# Nanobody replacements at the surface of a cyanobacterial response regulator

A tryptophan, the only one in the target sequence, marks the binding site on this response regulator from Cyanophyceae. It sits on a helix, and the site extends across a neighbouring strand and loops. However plausible they appear, all structures and binding effects described here are predictions, not measurements.

Target sequence: MSMQIPTQLSGVHVLLVEDEPDIAELLSFVLRDAGADVIEVPSASEALHHLTHYSPSIIVCNIRLPDMNGGELLKTIRFKQADISQQIPAIAVTSYSREYSWTEAIKAGFDRFLLKPIEPDQLVSEILSLVRC

Starting nanobody: QVQLQESGGGLVQAGGSLRLSCAASGQTFSRLTFGWFRQAPGKEREFVALIGPGDDYTYYADSVQGRFTISRDNAETTVYLQMNSLKPEDTAVYYCAATRGNSGPRERGYDYWGQGTQVTVSS

Structure prediction before any mutation:
Amino acid sequence: MSMQIPTQLSGVHVLLVEDEPDIAELLSFVLRDAGADVIEVPSASEALHHLTHYSPSIIVCNIRLPDMNGGELLKTIRFKQADISQQIPAIAVTSYSREYSWTEAIKAGFDRFLLKPIEPDQLVSEILSLVRC
Amino acid sequence: QVQLQESGGGLVQAGGSLRLSCAASGQTFSRLTFGWFRQAPGKEREFVALIGPGDDYTYYADSVQGRFTISRDNAETTVYLQMNSLKPEDTAVYYCAATRGNSGPRERGYDYWGQGTQVTVSS
């Protein structure tokens, strides 16, 4: 029996909101290699557009986006998801370690908060932890 | 692989103070985020306070801001919740929760849970 578990995220649908193309490409590769289906969008408006027709298992969102910050995006998403039991889990990703940025992510409703640079195994394990429950 | 044990609950008069402790064993203590949650009879469990990994970064529910203080002692692998100016509405079972890395005020962000300790505030 193989001891490899290369598809930990099989059946998981990730909405990746990341405006830096090289970072988006790297994160998408990591997540797809783990078995996830990934939709990449470069902005908050693109994310909101996809969410009208698409229900991801989890949202991975950069705090800094070109059209609004990721915290404001999540607040908008949460407002549209009135039923708290159906709220999609969300991970914030940022280059900043300062407390007030983390506090903004908490207030916006993010479940987890990751500081760049993100280790590939860390991202996969964080997603698995949130979607399994 | 983290085990959490709360203690320090009890009966206290309104306006009084109480200090809860959460002893942690297992994984590296300094890499964990700890949260305190509480559940009053007939209510949903709600967030109280959290303290992040490796530093004294904290966040509080509005209902306890300015009255409660969360802290950690890495040498004793223990997290504390100092509760001052207690009110009858603070009556609840208080739970310690933990997870590796950063987390926020939502229950699903925590992997490990204690069994809870009762706090009763009499008017």

Numbering is sequential along each chain and follows no antibody scheme. Initially, the binder's CDR2 tyrosines rest on target W102, I106 and K107, while CDR3 reaches from that helix across target D111, R112 and F113.

## R106S

Binder R106 in CDR3 forms a salt bridge with target D111 and hydrogen bonds with target Q87 and the G109 backbone, close to the like charge of target R78. The serine variant is predicted to bind worse. It yields no reliable pose, but serine is probably too short to reach these partners.

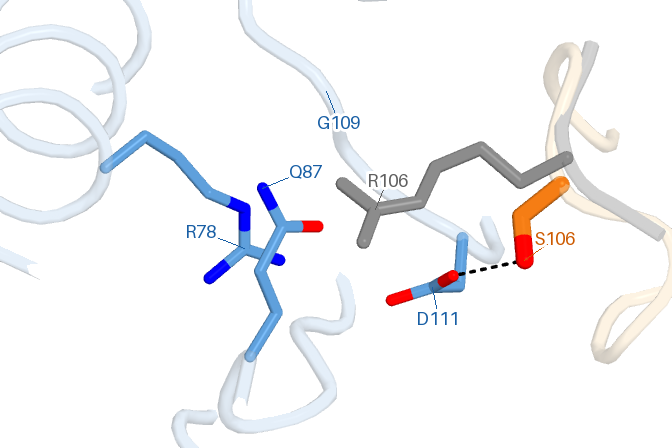
R106S with target R78, Q87, G109 and D111, showing the old side chain in gray, the new one in orange and target residues in blue. Dashes in these pictures mark polar contacts in a single prediction; the text follows the consensus of the predictions, so the two can differ.

## T99V

In CDR3, T99 lies against target R112 and hydrogen bonds to it. Valine is predicted to be neutral and is not retained. It only grazes R112, which suggests that the threonine hydroxyl contributes little overall.

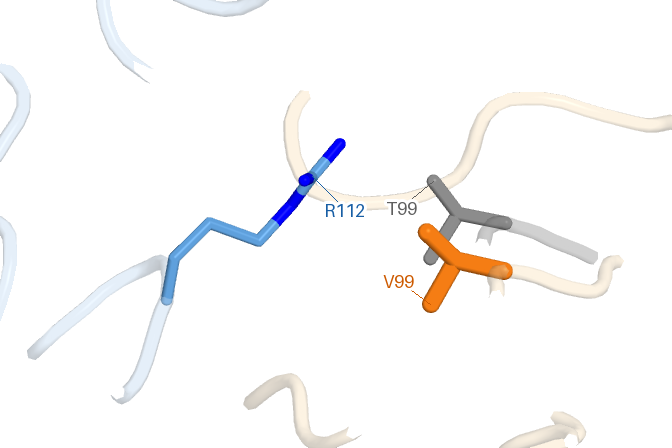
T99V beside target R112.

## P105A

CDR3 residue P105 rests on I106 of the target helix. Alanine brings a large predicted gain, and this variant becomes the running best. A105 makes little contact with I106, but binder L50 now meets that residue, while binder D111 loses its salt bridge to target R112. Removing the proline ring may let the loop relax and CDR2 settle against the helix.

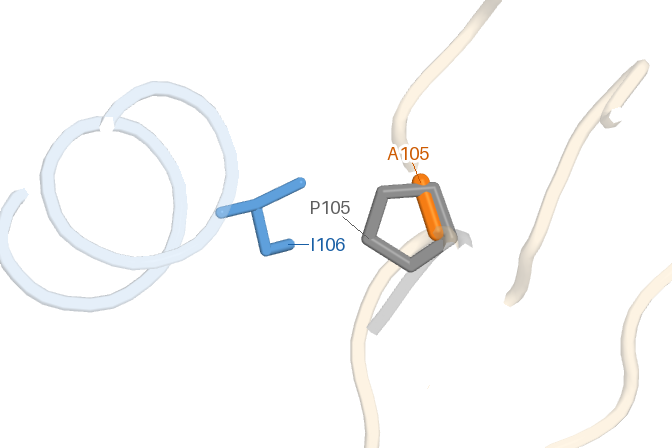
P105A beside target I106.

## R106W

In the running best, binder R106 hydrogen bonds to target Q87, contacts target G109 and D111, and lies near target R78. Computed binding is essentially unchanged with tryptophan, so arginine stays. W106 lies against target I84 and D111 and hydrogen bonds to the target G109 backbone, while binder T99 loses its packing with R112. The broad ring and relief of charge repulsion may offset the lost interactions.

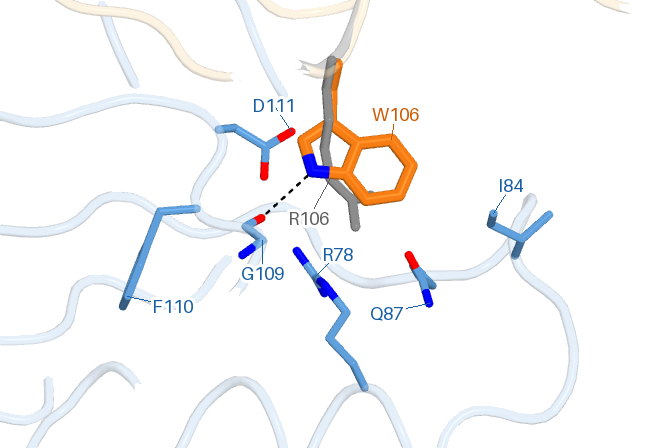
R106W with target R78, I84, Q87, G109, F110 and D111.

## R100M

R100 in CDR3 hydrogen bonds to target R112 through its own backbone. Methionine is expected to leave affinity about the same and is not adopted. The bond persists, consistent with a contact that does not need the arginine side chain.

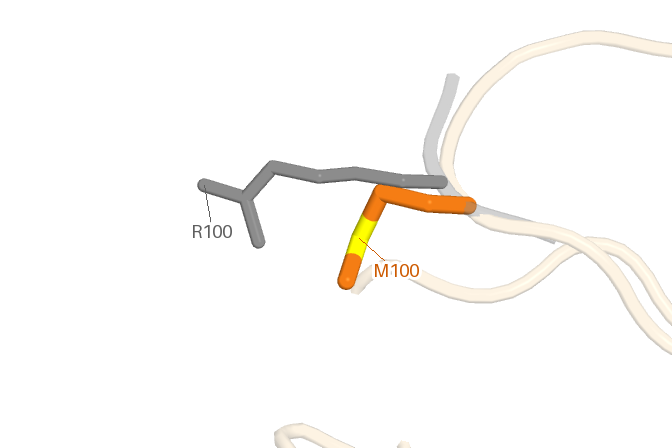
R100M, with no target residue near enough to be drawn.

## Y59S

The CDR2 residue Y59 covers T103, I106 and K107 on the target helix. Computed binding goes down with serine. S59 keeps only the I106 contact, and binder T99 loses its packing with target R112. A new salt bridge from binder D62 to target K107 apparently cannot make up for the missing aromatic surface.

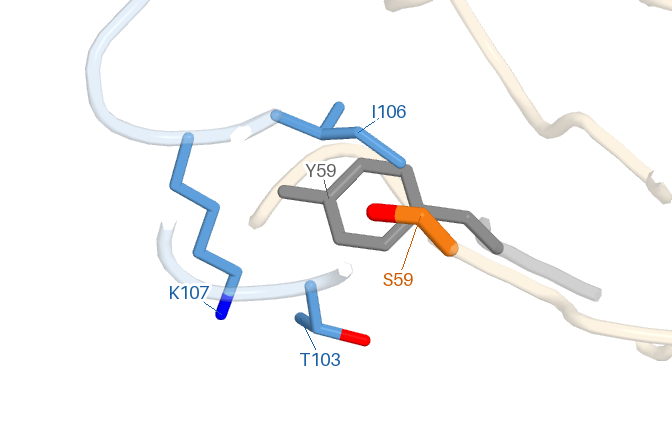
Y59S against target T103, I106 and K107.

## S103N

S103 in CDR3 hydrogen bonds to the backbone of target D111 and sits against target R112. Asparagine is predicted to be deleterious. N103 contacts R112 and hydrogen bonds to it, but binder T99 and R100 lose their bonds to that arginine. The larger amide seems to disrupt its neighbours' interactions.

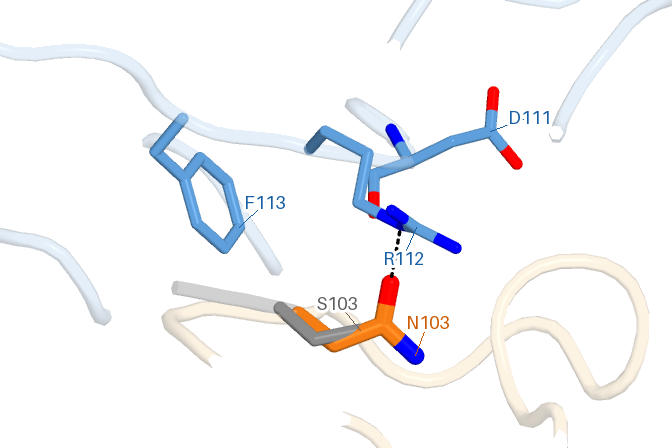
S103N with target D111, R112 and F113.

## S103R

Arginine replaces the same binder serine, removing the hydroxyl that bonds to the target D111 backbone. The predicted loss is large. No dependable pose emerges, although a long, positive side chain would plausibly be both crowded and repelled beside target R112.

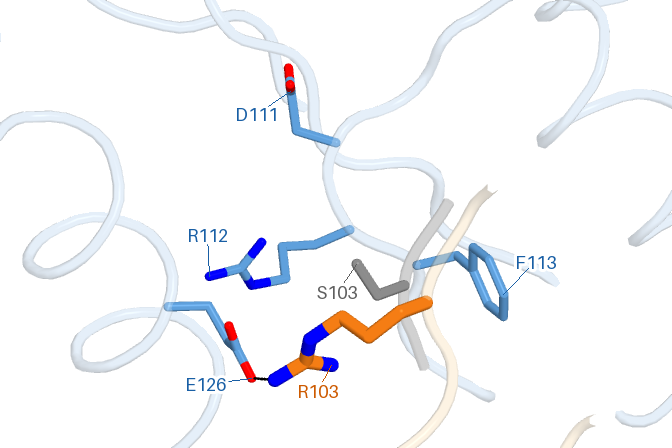
S103R with target D111, R112, F113 and E126.

## T99A

Binder T99, which still contacts and hydrogen bonds to target R112, is shortened to alanine. The variant is predicted to bind better and becomes the running best.

A99 scarcely reaches R112, but binder D111 regains its salt bridge to it. Binder R108 gains a hydrogen bond to the target L130 backbone, giving up both its salt bridge with target D111 and its proximity to the positive target R78. The benefit probably comes from this rearrangement of the loop.

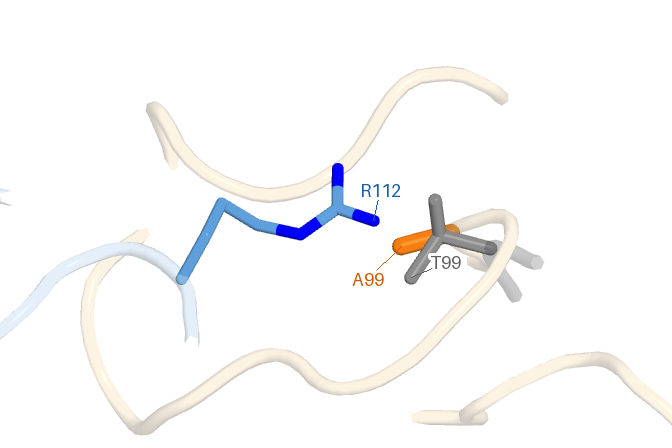
T99A beside target R112.

## L50V

L50 in CDR2 makes a hydrophobic contact with target I106. Valine produces no clear predicted change, and leucine is kept. V50 only brushes I106, binder R100, G104 and R106 lose hydrogen bonds, and binder R108 recovers its salt bridge with target D111, near R78. These contacts do not readily explain the neutral outcome.

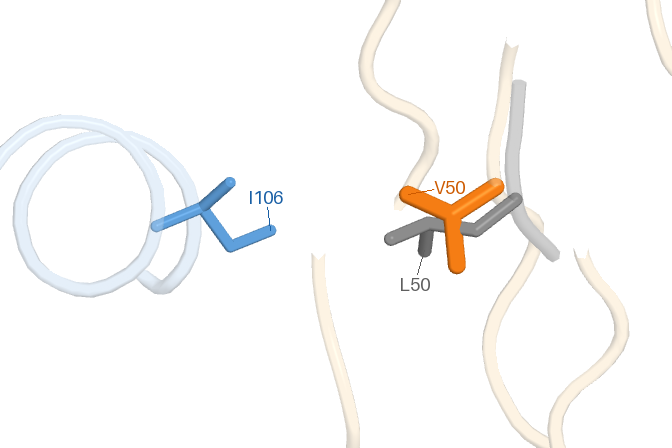
L50V beside target I106.

## R100P+S103A

This variant replaces binder R100, whose backbone bonds to target R112, and binder S103, which bonds to the target D111 backbone. Together the replacements are expected to enhance affinity, and both enter the running best.

P100 preserves the backbone bond, while A103 lightly touches target D111, R112 and F113. Binder D111 trades its salt bridge with R112 for a hydrogen bond to target S129. Binder Y57 and R106 lose packing with target I106 and D111, respectively. Proline may stiffen the loop and alanine may suit the confined space, but neither can be credited alone.

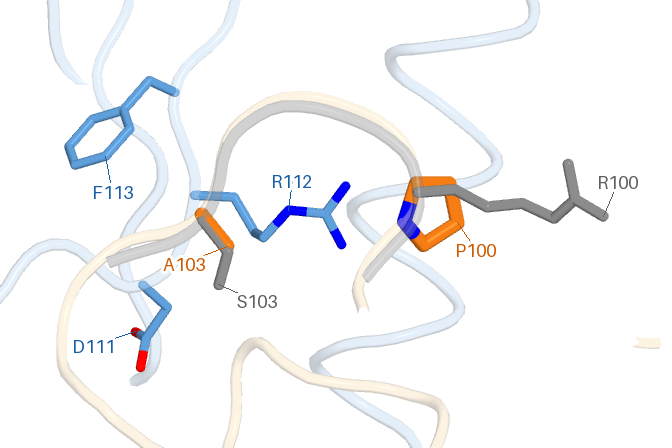
R100P+S103A with target D111, R112 and F113.

## R108Y

R108 in CDR3 now lies along target P89 and L130 and hydrogen bonds to the L130 backbone. Tyrosine gives a predicted loss. Y108 makes the same contacts, so these do not account for the difference. Elsewhere, binder D111 regains its salt bridge to target R112, while binder N102 loses its backbone bond to that residue, a possible contributor to the decline.

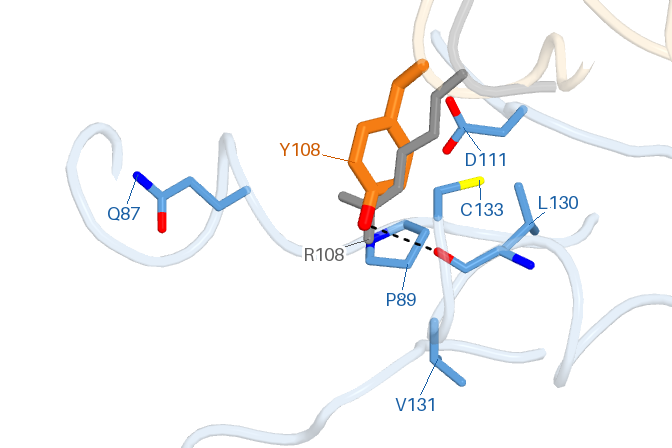
R108Y with target Q87, P89, D111, L130, V131 and C133.

## A99G

Glycine removes the methyl group of binder A99, which is in marginal contact with target R112. Computed binding drops sharply. The complex cannot be modelled with confidence, so the cause is uncertain, but glycine may leave the base of CDR3 too flexible.

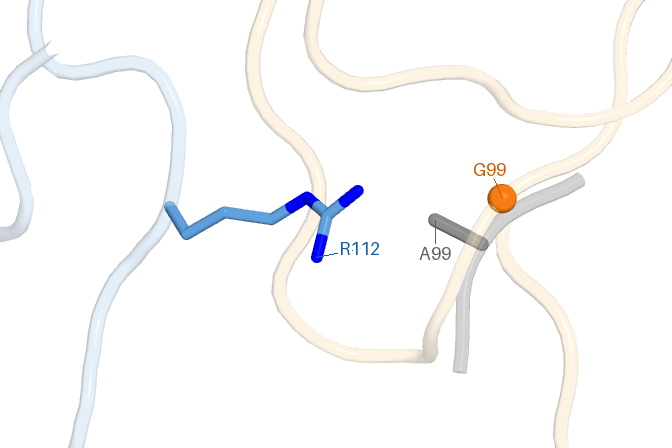
A99G beside target R112.

## G109I

Binder G109 in CDR3 skims target D111, R112 and L130. The isoleucine variant is predicted to bind far worse. I109 presses against target D111 and L130, and binder Y57 regains contact with target I106. However, binder N102 loses its backbone bond to target R112, and binder R106 loses its hold on target G109. A branched side chain probably distorts a loop shape that glycine permits.

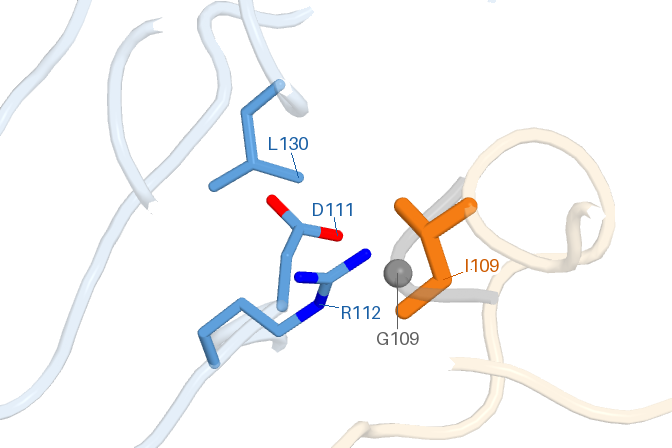
G109I with target D111, R112 and L130.

## A103G

Binder A103, in light contact with target D111, R112 and F113, is reduced to glycine. This replacement is expected to reduce affinity. G103 only grazes target I106 and D111. Binder P100 and N102 lose their backbone bonds to target R112, although P100 now rests against it and binder D111 forms a salt bridge with it. The methyl group may help keep the backbone aligned for those bonds.

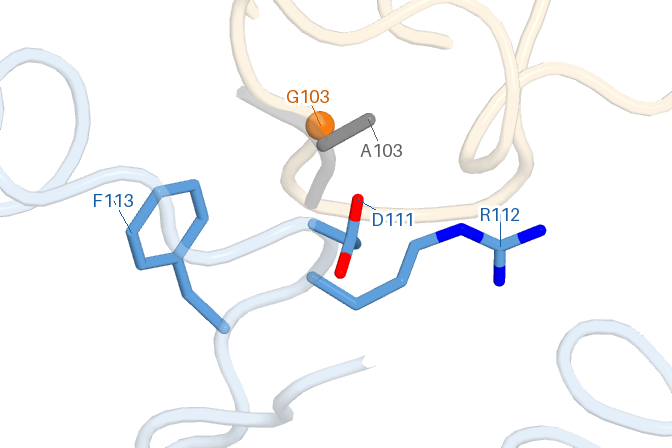
A103G with target D111, R112 and F113.

## T99A+R100P+S103A+P105A

The best design overall carries these four CDR3 replacements. It is predicted to bind far better than the starting nanobody, and its interface is modelled with confidence.

Final sequence: QVQLQESGGGLVQAGGSLRLSCAASGQTFSRLTFGWFRQAPGKEREFVALIGPGDDYTYYADSVQGRFTISRDNAETTVYLQMNSLKPEDTAVYYCAAAPGNAGARERGYDYWGQGTQVTVSS

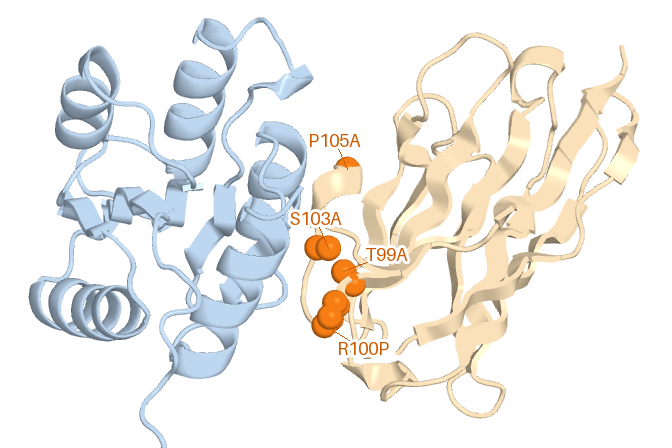
The final complex, with the target in pale blue, the binder in pale orange and the side chains of T99A+R100P+S103A+P105A as orange spheres.

The predictions favor a binder that covers the target helix with aromatic and hydrophobic side chains: Y57 on target W102, Y59 across target T103, I106 and K107, and L50 on I106, with valine tolerated in place of the leucine. Along target D111, R112 and F113, they favor hydrogen bonds from the binder's backbone at P100, N102 and G104. Nearby, binder position 106 accepts a large side chain, arginine or tryptophan, and position 108 prefers arginine to tyrosine.

Within CDR3, the favored residues are compact: alanine at 99 and 105, alanine at 103 together with proline at 100, and glycine at 109. The predictions argue against bulk at binder positions 103 and 109, glycine at 99 or 103, and serine at 59 or 106. An added contact or salt bridge does not by itself improve computed binding, particularly when backbone bonds to target R112 are lost in exchange.